Antibody Fv variants against YmjA

The starting design is an antibody Fv whose heavy and light chains sit across several helices of the YmjA protein and one of its loops. All structures and binding outcomes here come from computation, not measurement.

Target: MSSETPLKYYDIADEYATEAAKPVDEAERDALARYFELLITRLMNNEEISEEAQREMALESSIDAERIDEIAEFLNRWGNE

Starting design: VH: QVQLQESGPGLVKPSETLSLTCTVSGFDLESDRWHWVRQAPGKGLEWLGVIFAKGFTWYNTPFTSRLTISVDTSKNQFSLKLSSVTAADTAVYYCARADEGGDFHWGQGTLVTVSS VL: EIVLTQSPDFQSVTPKEKVTITCRASQSTENYLHWYQQKPDQSPKLLIKHHDELASGIPSRFSGSGSGTDFTLTINSLEAEDAATYYCQQNYFGRLTFGQGTKLEIK

Folding the sequences together gives this model.
């Protein structure tokens, strides 16, 4: 049974989209929210975020893998605010 | 097999800067996050902050004005500097790294005493 | 900022008894609340991950429960080796917070 990505991850994805180098279109929004959910869930469980894990999460969520490094940088800034 | 070892002066004078280094073996720094945690004698654990291999940092709020965490990937080391120390900064300082399952691999800890 | 408050601060207990330690968060942790054990002169060790998941190699007498802001660590049939300080811990979007600790001693 699938579950919908919580709205808070859409809020984070929307904030990322205001800073993204490659514009985020509406078709990508669901994938981005899912990717943030996967990434932040690992963070909250104190889990390692390796390059392999990031690629696996990108595949699972269907985001463009080229966004991985920019998203990591965004989250680091966002988490400090 | 990841091993972490803290090093630095065990005694620091008040108002000076506390400096520690964590040397990592068995794993490269470039792929994960590295933490500093401290524990004052007889007290609980206190998270200080984390650095990512690319140099991004998150600091616990009380320390944002005094704490600097940095990384030197060429030496496989990351460091802590805490400025303007007082006796309240006396603690055992640990470096630590999370694994895939969310358990931390901790250094042995090093006691730093702040005293005149 | 999330504050984790444990209860009790200290408890002296008899072997074989059931022990309950609580942790209350100042706001919802979304169940990303973990439990650690620290024995004297040792580094902390993970006991319970994500409020109720027993960590690898941890005896089944340990269990976790709770949700939202109220969490409990239970030790069924206390063993002498369980004398330690116990911490709840949460990671809020990459920021770690520990409870103040609960010290258990054996009578």

Numbering is sequential along each chain. Heavy Asp32, Arg33 and Ala98 meet the target loop at Asn46 to Glu48, while heavy Phe56 and Trp58 lie against the helix around target Asn76. Light Phe93 rests among target Lys8, Ile12, Ile40 and Trp78, and light Tyr32 and Asn91 touch target Met44. Salt bridges join heavy Lys54 to target Asp69 and light Glu30 to target Lys8. Each mutant is made from, and compared with, the best design so far, called the parent sequence.

Problem: Light His34 has no steady contact with the target. Should the light His34Gln mutant bind worse than the parent sequence?

Solution: Yes, it is predicted to bind worse. Glutamine makes no steady contact either, and although heavy Thr64 now touches target Asn80, the contacts do not explain the decline.

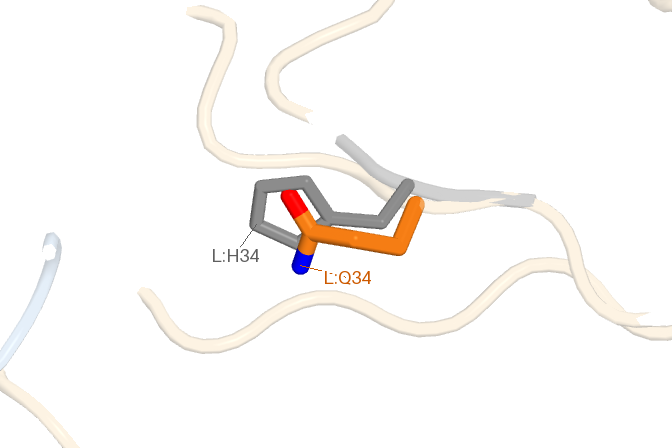
Light His34Gln, with the old binder laid onto the new pose, shows the old side chain in gray and the new in orange, with no target residue (blue elsewhere) near enough to draw. In every panel, a dashed line is a polar contact in that particular model; only those that persist from model to model count as bonds in the text.

Problem: Heavy Ala98 rests against target Asn46. The claim is that heavy Ala98Pro makes a better binder. Agree or disagree?

Solution: Agree, it is expected to bind better, and the edit is carried forward. Proline keeps the contact, the heavy Gly102 backbone gains a hydrogen bond to target Asn46, and light Phe93 reaches target Tyr9. The rigid ring may hold the third heavy-chain loop in a suitable shape.

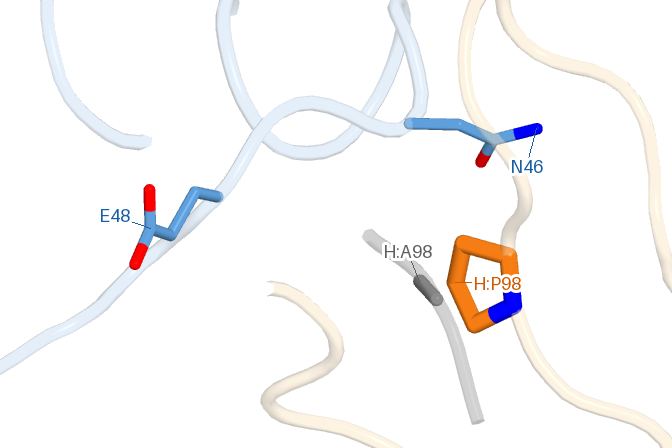
Heavy Ala98Pro is shown with target Asn46 and Glu48.

Problem: Heavy Asp99 only grazes target Asn46. Does heavy Asp99Glu compromise binding?

Solution: It does not; modelled binding strengthens, and the edit joins the parent sequence. Glutamate also just brushes target Asn46, but heavy Phe52 gains contact with target Ile49. The longer side chain carries the same charge and probably helps indirectly.

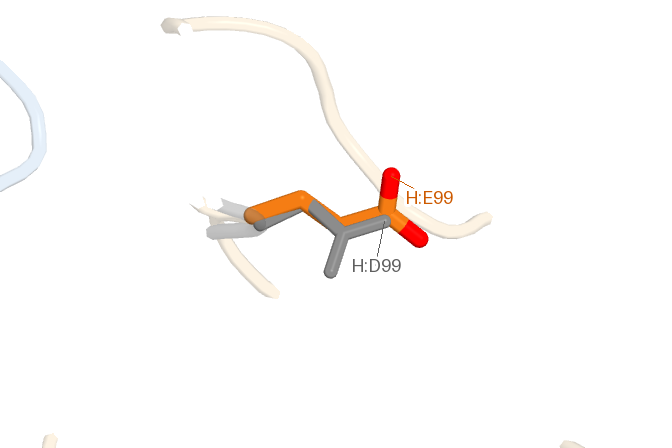
Heavy Asp99Glu is shown with no target residue in drawing range.

Problem: Light Phe93 nestles among target Lys8, Tyr9, Ile12, Ile40 and Trp78. How does predicted affinity change with light Phe93Arg?

Solution: Predicted affinity falls sharply, and no reliable pose emerges. This largely hydrophobic pocket probably suits a nonpolar ring far better than a flexible, charged side chain.

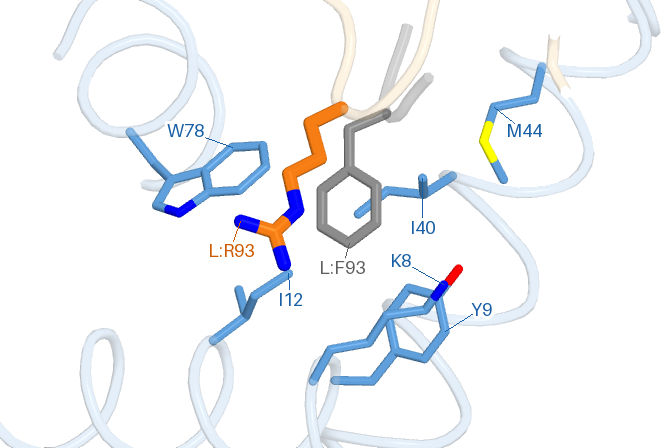
Light Phe93Arg is laid onto the earlier pose beside target Tyr9, Ile12, Ile40 and Trp78.

Problem: Light Asn91 touches target Met44 and hydrogen-bonds to its backbone. Does light Asn91Tyr outperform the parent sequence?

Solution: No, it is predicted to underperform by a wide margin, and its placement is uncertain. Tyrosine is probably too bulky for a spot where a small amide reaches the target backbone.

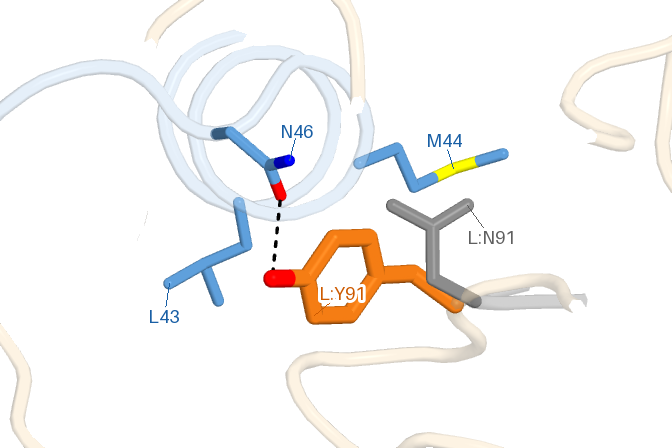
Light Asn91Tyr is shown with target Leu43, Met44 and Asn46.

Problem: Light Arg95 hydrogen-bonds to the backbone of target Gly79. Should light Arg95His bind worse than the parent sequence?

Solution: Yes, it is expected to bind far worse, with no dependable pose. Histidine is shorter and mostly neutral, so it may lack the reach and charge that suit the end of this target helix.

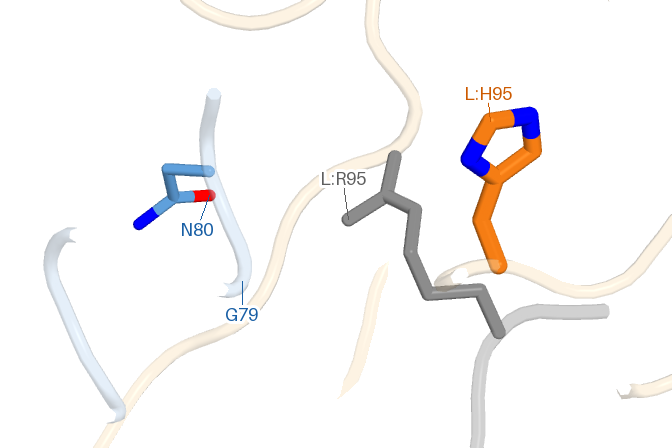
Light Arg95His is laid onto the earlier pose beside target Gly79 and Asn80.

Problem: Heavy Asp32 touches target Glu48 and Ile49, bonding to the latter's backbone, and heavy Phe52 touches target Leu43 and Ile49. Light Tyr32 and Tyr92 lie against target Met44, and the latter bonds to target Lys8. The claim is that heavy Asp32Asn + heavy Phe52Arg + light Tyr32Phe + light Tyr92Lys binds better. Agree or disagree?

Solution: Disagree; computed binding is worse. The pose shifts: heavy Arg52 forms a salt bridge with target Glu15, heavy Asn32 has no steady partner, and light Phe32 meets target Asn76, which light Lys92 only skims. Heavy Lys54, Phe56 and Thr57 each lose a contact. The new bridge apparently fails to compensate, though no single edit can be blamed.

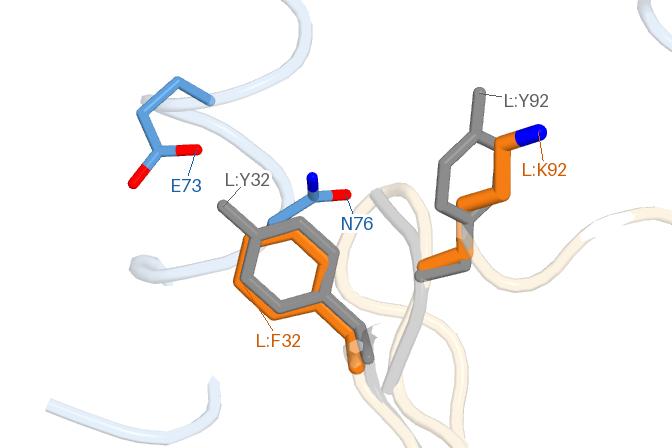
Light Tyr32Phe + light Tyr92Lys appear with target Glu73 and Asn76, the old binder laid onto the new pose.

Problem: The heavy Tyr59 backbone bonds to target Asn80, and heavy Glu99 brushes target Asn46. Light Tyr92 engages target Lys8 and Met44, and light Arg95 bonds to target Gly79. Does heavy Tyr59Gln + heavy Glu99Asn + light Tyr92Glu + light Arg95Asn compromise binding?

Solution: Yes, predicted binding is severely compromised. In a different pose, light Glu92 touches target Thr41 and light Asn95 bonds to target Lys8, while heavy Gln59 and Asn99 graze target Lys8 and Asn46, respectively. Losing light Arg95 plausibly contributes, given the histidine result.

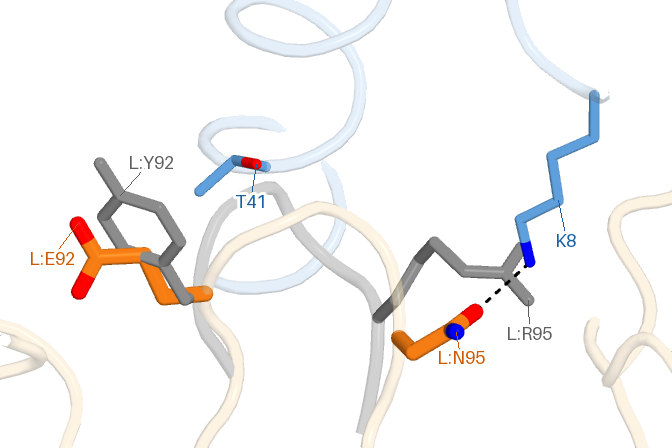
Light Arg95Asn + light Tyr92Glu appear with target Lys8 and Thr41, the old binder laid onto the new pose.

Problem: Heavy Arg33 engages target Leu43 and Glu47, heavy Lys54 meets target Glu51 and Asp69, and heavy Trp58 contacts target Leu43, Leu75, Asn76 and Gly79. Light Phe93 fills its pocket. How does predicted affinity respond to heavy Arg33Thr + heavy Lys54Asn + heavy Trp58His + light Phe93Tyr?

Solution: Predicted affinity falls steeply. The pose shifts, and although heavy His58 bonds to target Asn80, the other new residues make only glancing contact. The salt bridge to target Asp69 is gone, and heavy Glu100 approaches the like-charged target Glu48. Lost packing and repulsion may both contribute.

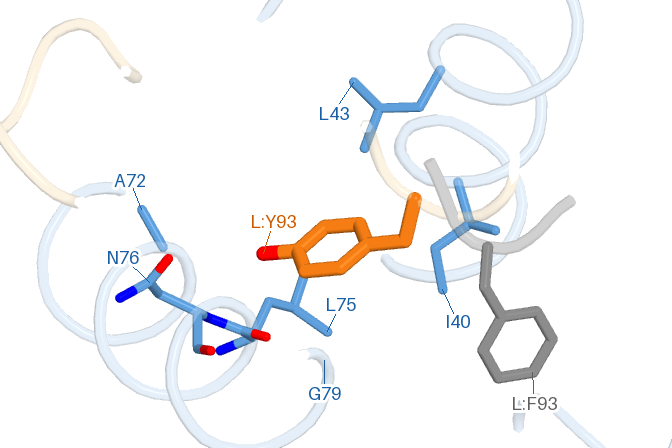
Light Phe93Tyr appears with target Ile40, Leu43 and Leu75, the old binder laid onto the new pose.

Problem: Heavy Arg33 contacts target Leu43 and Glu47, and heavy Phe56 covers target Ala72, Glu73 and Asn76. Heavy Tyr59 and light Arg95 bond to target Asn80 and Gly79, respectively. Does heavy Arg33Lys + heavy Phe56Gly + heavy Tyr59Arg + light Arg95Pro outperform the parent sequence?

Solution: No, its modelled binding is far poorer, and it cannot be placed with confidence. Glycine removes a packing surface and proline cannot donate a hydrogen bond, but these likely costs cannot be separated from those of the other edits.

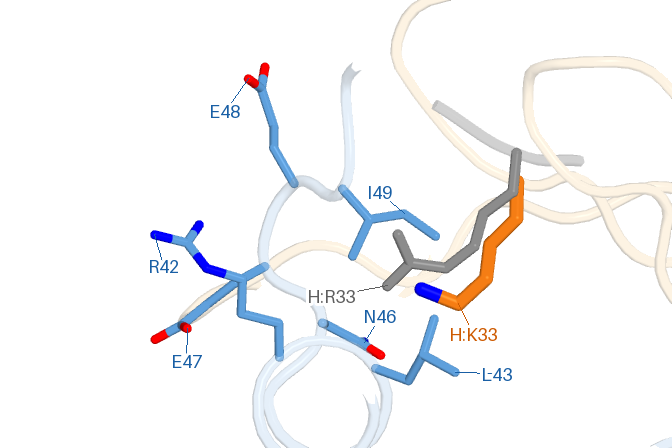
Heavy Arg33Lys is laid onto the earlier pose beside target Leu43, Glu47 and Glu48.

Problem: Heavy Phe56 covers target Ala72, Glu73 and Asn76, and heavy Phe104 grazes target Asn46. Light Glu30 forms a salt bridge with target Lys8, while light Asn31 has no steady contact. Should heavy Phe56Tyr + heavy Phe104Tyr + light Glu30Asp + light Asn31Arg bind worse than the parent sequence?

Solution: No, it is predicted to bind better, and all four edits are carried forward. Heavy Tyr56 lies on target Ala72 and Asn76, and heavy Tyr104 still grazes target Asn46. Light Asp30 only brushes target Lys8, and light Arg31 finds no steady partner. The salt bridge seems dispensable here, but the contacts neither explain the gain nor single out an edit.

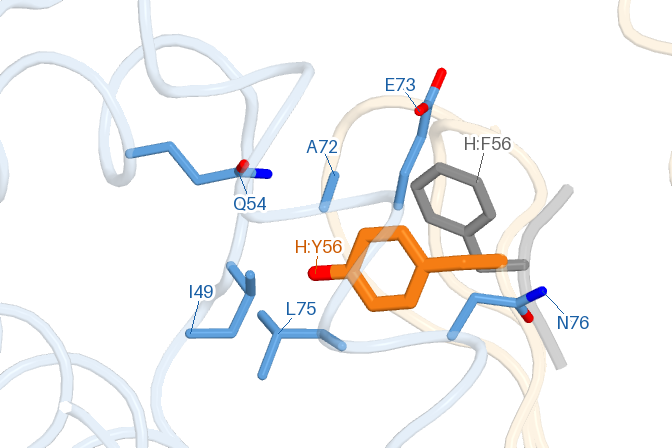
Heavy Phe56Tyr is shown with target Ala72, Glu73 and Asn76.

Problem: Heavy Arg33 leans on target Leu43 and hydrogen-bonds to the backbone of target Glu47. The claim is that heavy Arg33Gly improves binding. Agree or disagree?

Solution: Disagree; it is computed to bind far worse, with no trustworthy pose. Removing the side chain presumably costs both the packing and the hydrogen bond.

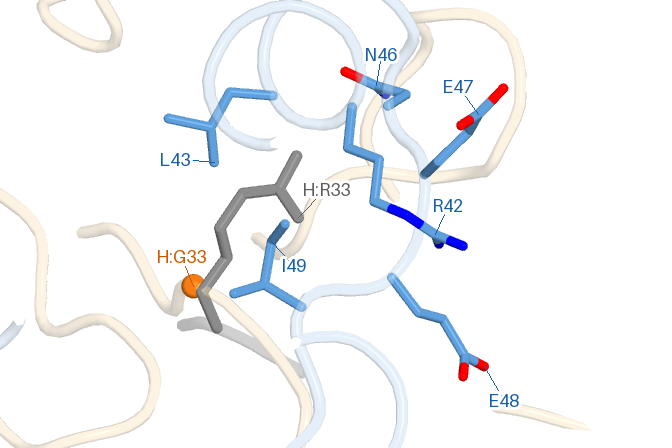
Heavy Arg33Gly is laid onto the earlier pose beside target Leu43, Glu47 and Glu48.

Problem: Heavy Tyr56 lies on target Ala72 and Asn76. Does heavy Tyr56Val compromise binding?

Solution: Yes, predicted binding suffers greatly, and the pose is uncertain. Valine is hydrophobic but short, and probably cannot cover the helix face as phenylalanine and tyrosine do.

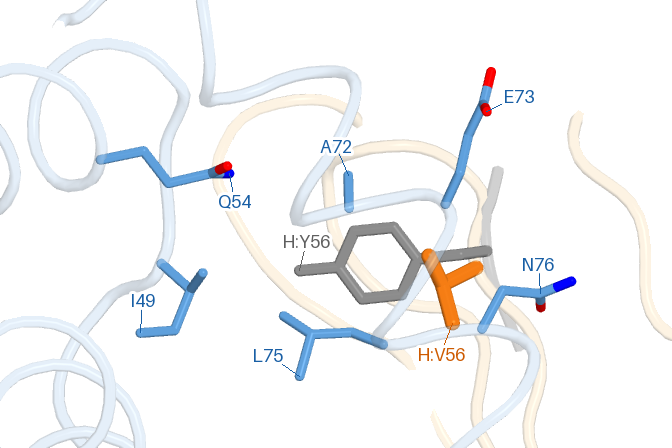
Heavy Tyr56Val is laid onto the earlier pose beside target Ala72, Glu73 and Asn76.

Problem: Heavy Arg33 spans target Leu43 and the Glu47 backbone. What happens to predicted affinity with heavy Arg33Phe?

Solution: Predicted affinity drops a long way, and no convincing pose is found. Bulk alone seems insufficient, since a phenyl ring offers neither arginine's hydrogen bonding nor its positive charge beside an acidic loop.

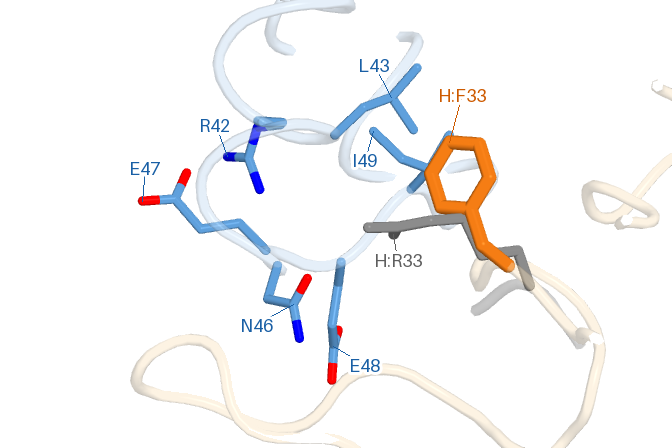
Heavy Arg33Phe is laid onto the earlier pose beside target Leu43, Glu47 and Glu48.

Problem: The heavy Thr57 backbone bonds to target Asn76 and Asn80, and heavy Pro98 touches target Asn46. Light Asn91 and Tyr92 contact target Met44, bonding to its backbone and to target Lys8, respectively. Does heavy Thr57Leu + heavy Pro98Glu + light Asn91Asp + light Tyr92Glu outperform the parent sequence?

Solution: No, it is expected to underperform badly, and its placement is unresolved. Three added negative charges may suit this acidic target poorly, though the individual effects are unknown.

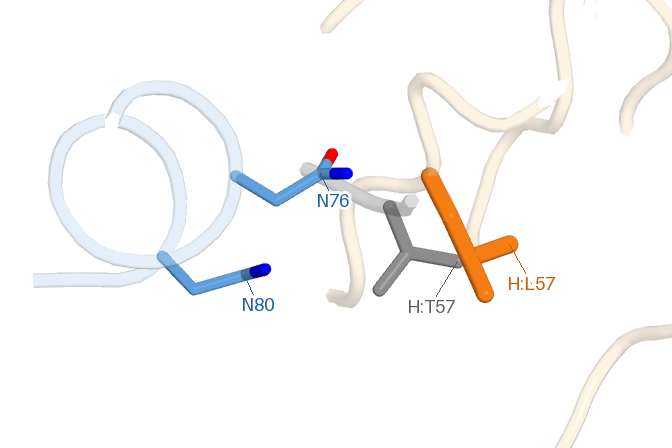
Heavy Thr57Leu is shown with target Asn76 and Asn80.

Problem: Heavy Trp58 presses against target Leu43, Trp78 and Gly79 and bonds to the backbone of target Leu75. Should heavy Trp58Thr bind worse than the parent sequence?

Solution: Yes, far worse in the prediction, which yields no reliable pose. Threonine is probably too small to replace an indole that both packs broadly and donates a hydrogen bond.

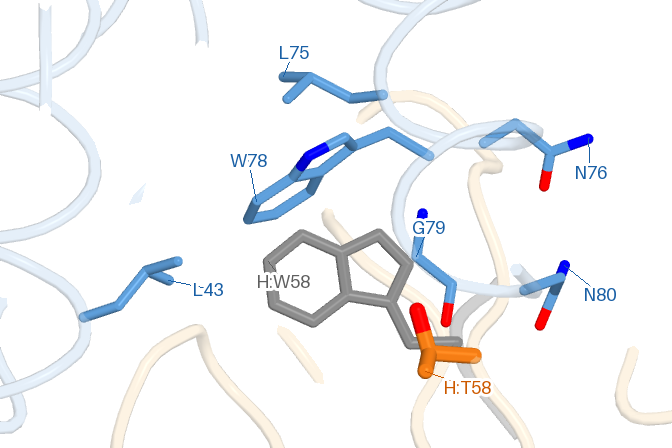
Heavy Trp58Thr is laid onto the earlier pose beside target Leu43, Leu75, Trp78 and Gly79.

Problem: Heavy Asp32 contacts target Glu48 and Ile49, and heavy Arg33 contacts target Leu43 and Glu47. Light Phe93 occupies its pocket, and light Arg95 bonds to target Gly79. The claim is that heavy Asp32Gly + heavy Arg33Phe + light Phe93Thr + light Arg95Pro binds better. Agree or disagree?

Solution: Disagree; modelled binding is much weaker. The binder sits differently, with heavy Phe33 on target Ile40, Leu43 and Met44. Light Thr93 skims target Glu37 and Thr41, while heavy Gly32 and light Pro95 lack steady contacts. The new packing probably cannot make up for the lost pocket and hydrogen bonds.

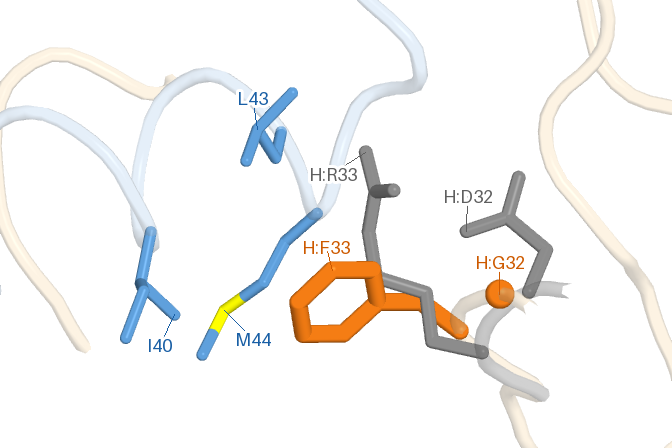
Heavy Arg33Phe + heavy Asp32Gly appear with target Ile40, Leu43 and Met44, the old binder laid onto the new pose.

The best design of the series carries heavy Ala98Pro + heavy Asp99Glu + heavy Phe56Tyr + heavy Phe104Tyr + light Glu30Asp + light Asn31Arg. It is predicted to bind far better than the starting design, with a confidently modelled interface.

Final design: VH: QVQLQESGPGLVKPSETLSLTCTVSGFDLESDRWHWVRQAPGKGLEWLGVIFAKGYTWYNTPFTSRLTISVDTSKNQFSLKLSSVTAADTAVYYCARPEEGGDYHWGQGTLVTVSS VL: EIVLTQSPDFQSVTPKEKVTITCRASQSTDRYLHWYQQKPDQSPKLLIKHHDELASGIPSRFSGSGSGTDFTLTINSLEAEDAATYYCQQNYFGRLTFGQGTKLEIK

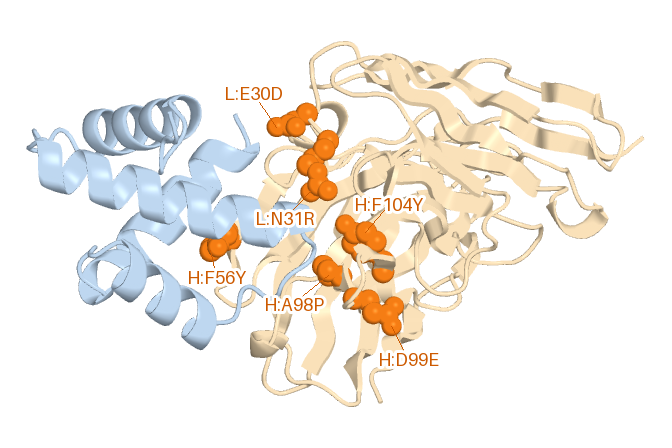
The whole final complex shows the target in pale blue, the binder in pale orange and the side chains that differ from the start as orange spheres.

Against YmjA, the predictions favor aromatic side chains on the helices: phenylalanine at light 93 in the pocket around target Ile12, Ile40 and Trp78, tryptophan at heavy 58 beside target Leu43, and tyrosine or phenylalanine at heavy 56 over target Ala72 and Asn76. They also favor hydrogen bonds to the target backbone, from heavy Arg33 to Glu47, light Asn91 to Met44 and light Arg95 to Gly79. Near target Asn46, proline at heavy 98 and glutamate at heavy 99 each improve predicted binding. The other four retained edits are supported only as a group, and the contacts of heavy Asp32 and Lys54 and light Tyr32 and Tyr92 are never tested singly.

The predictions disfavor a charge in the light 93 pocket, small side chains at heavy 56 or 58, a bulky ring at light 91, and every replacement tried for heavy Arg33 or light Arg95. They also prefer histidine to glutamine at light 34, even though neither makes steady contact with the target.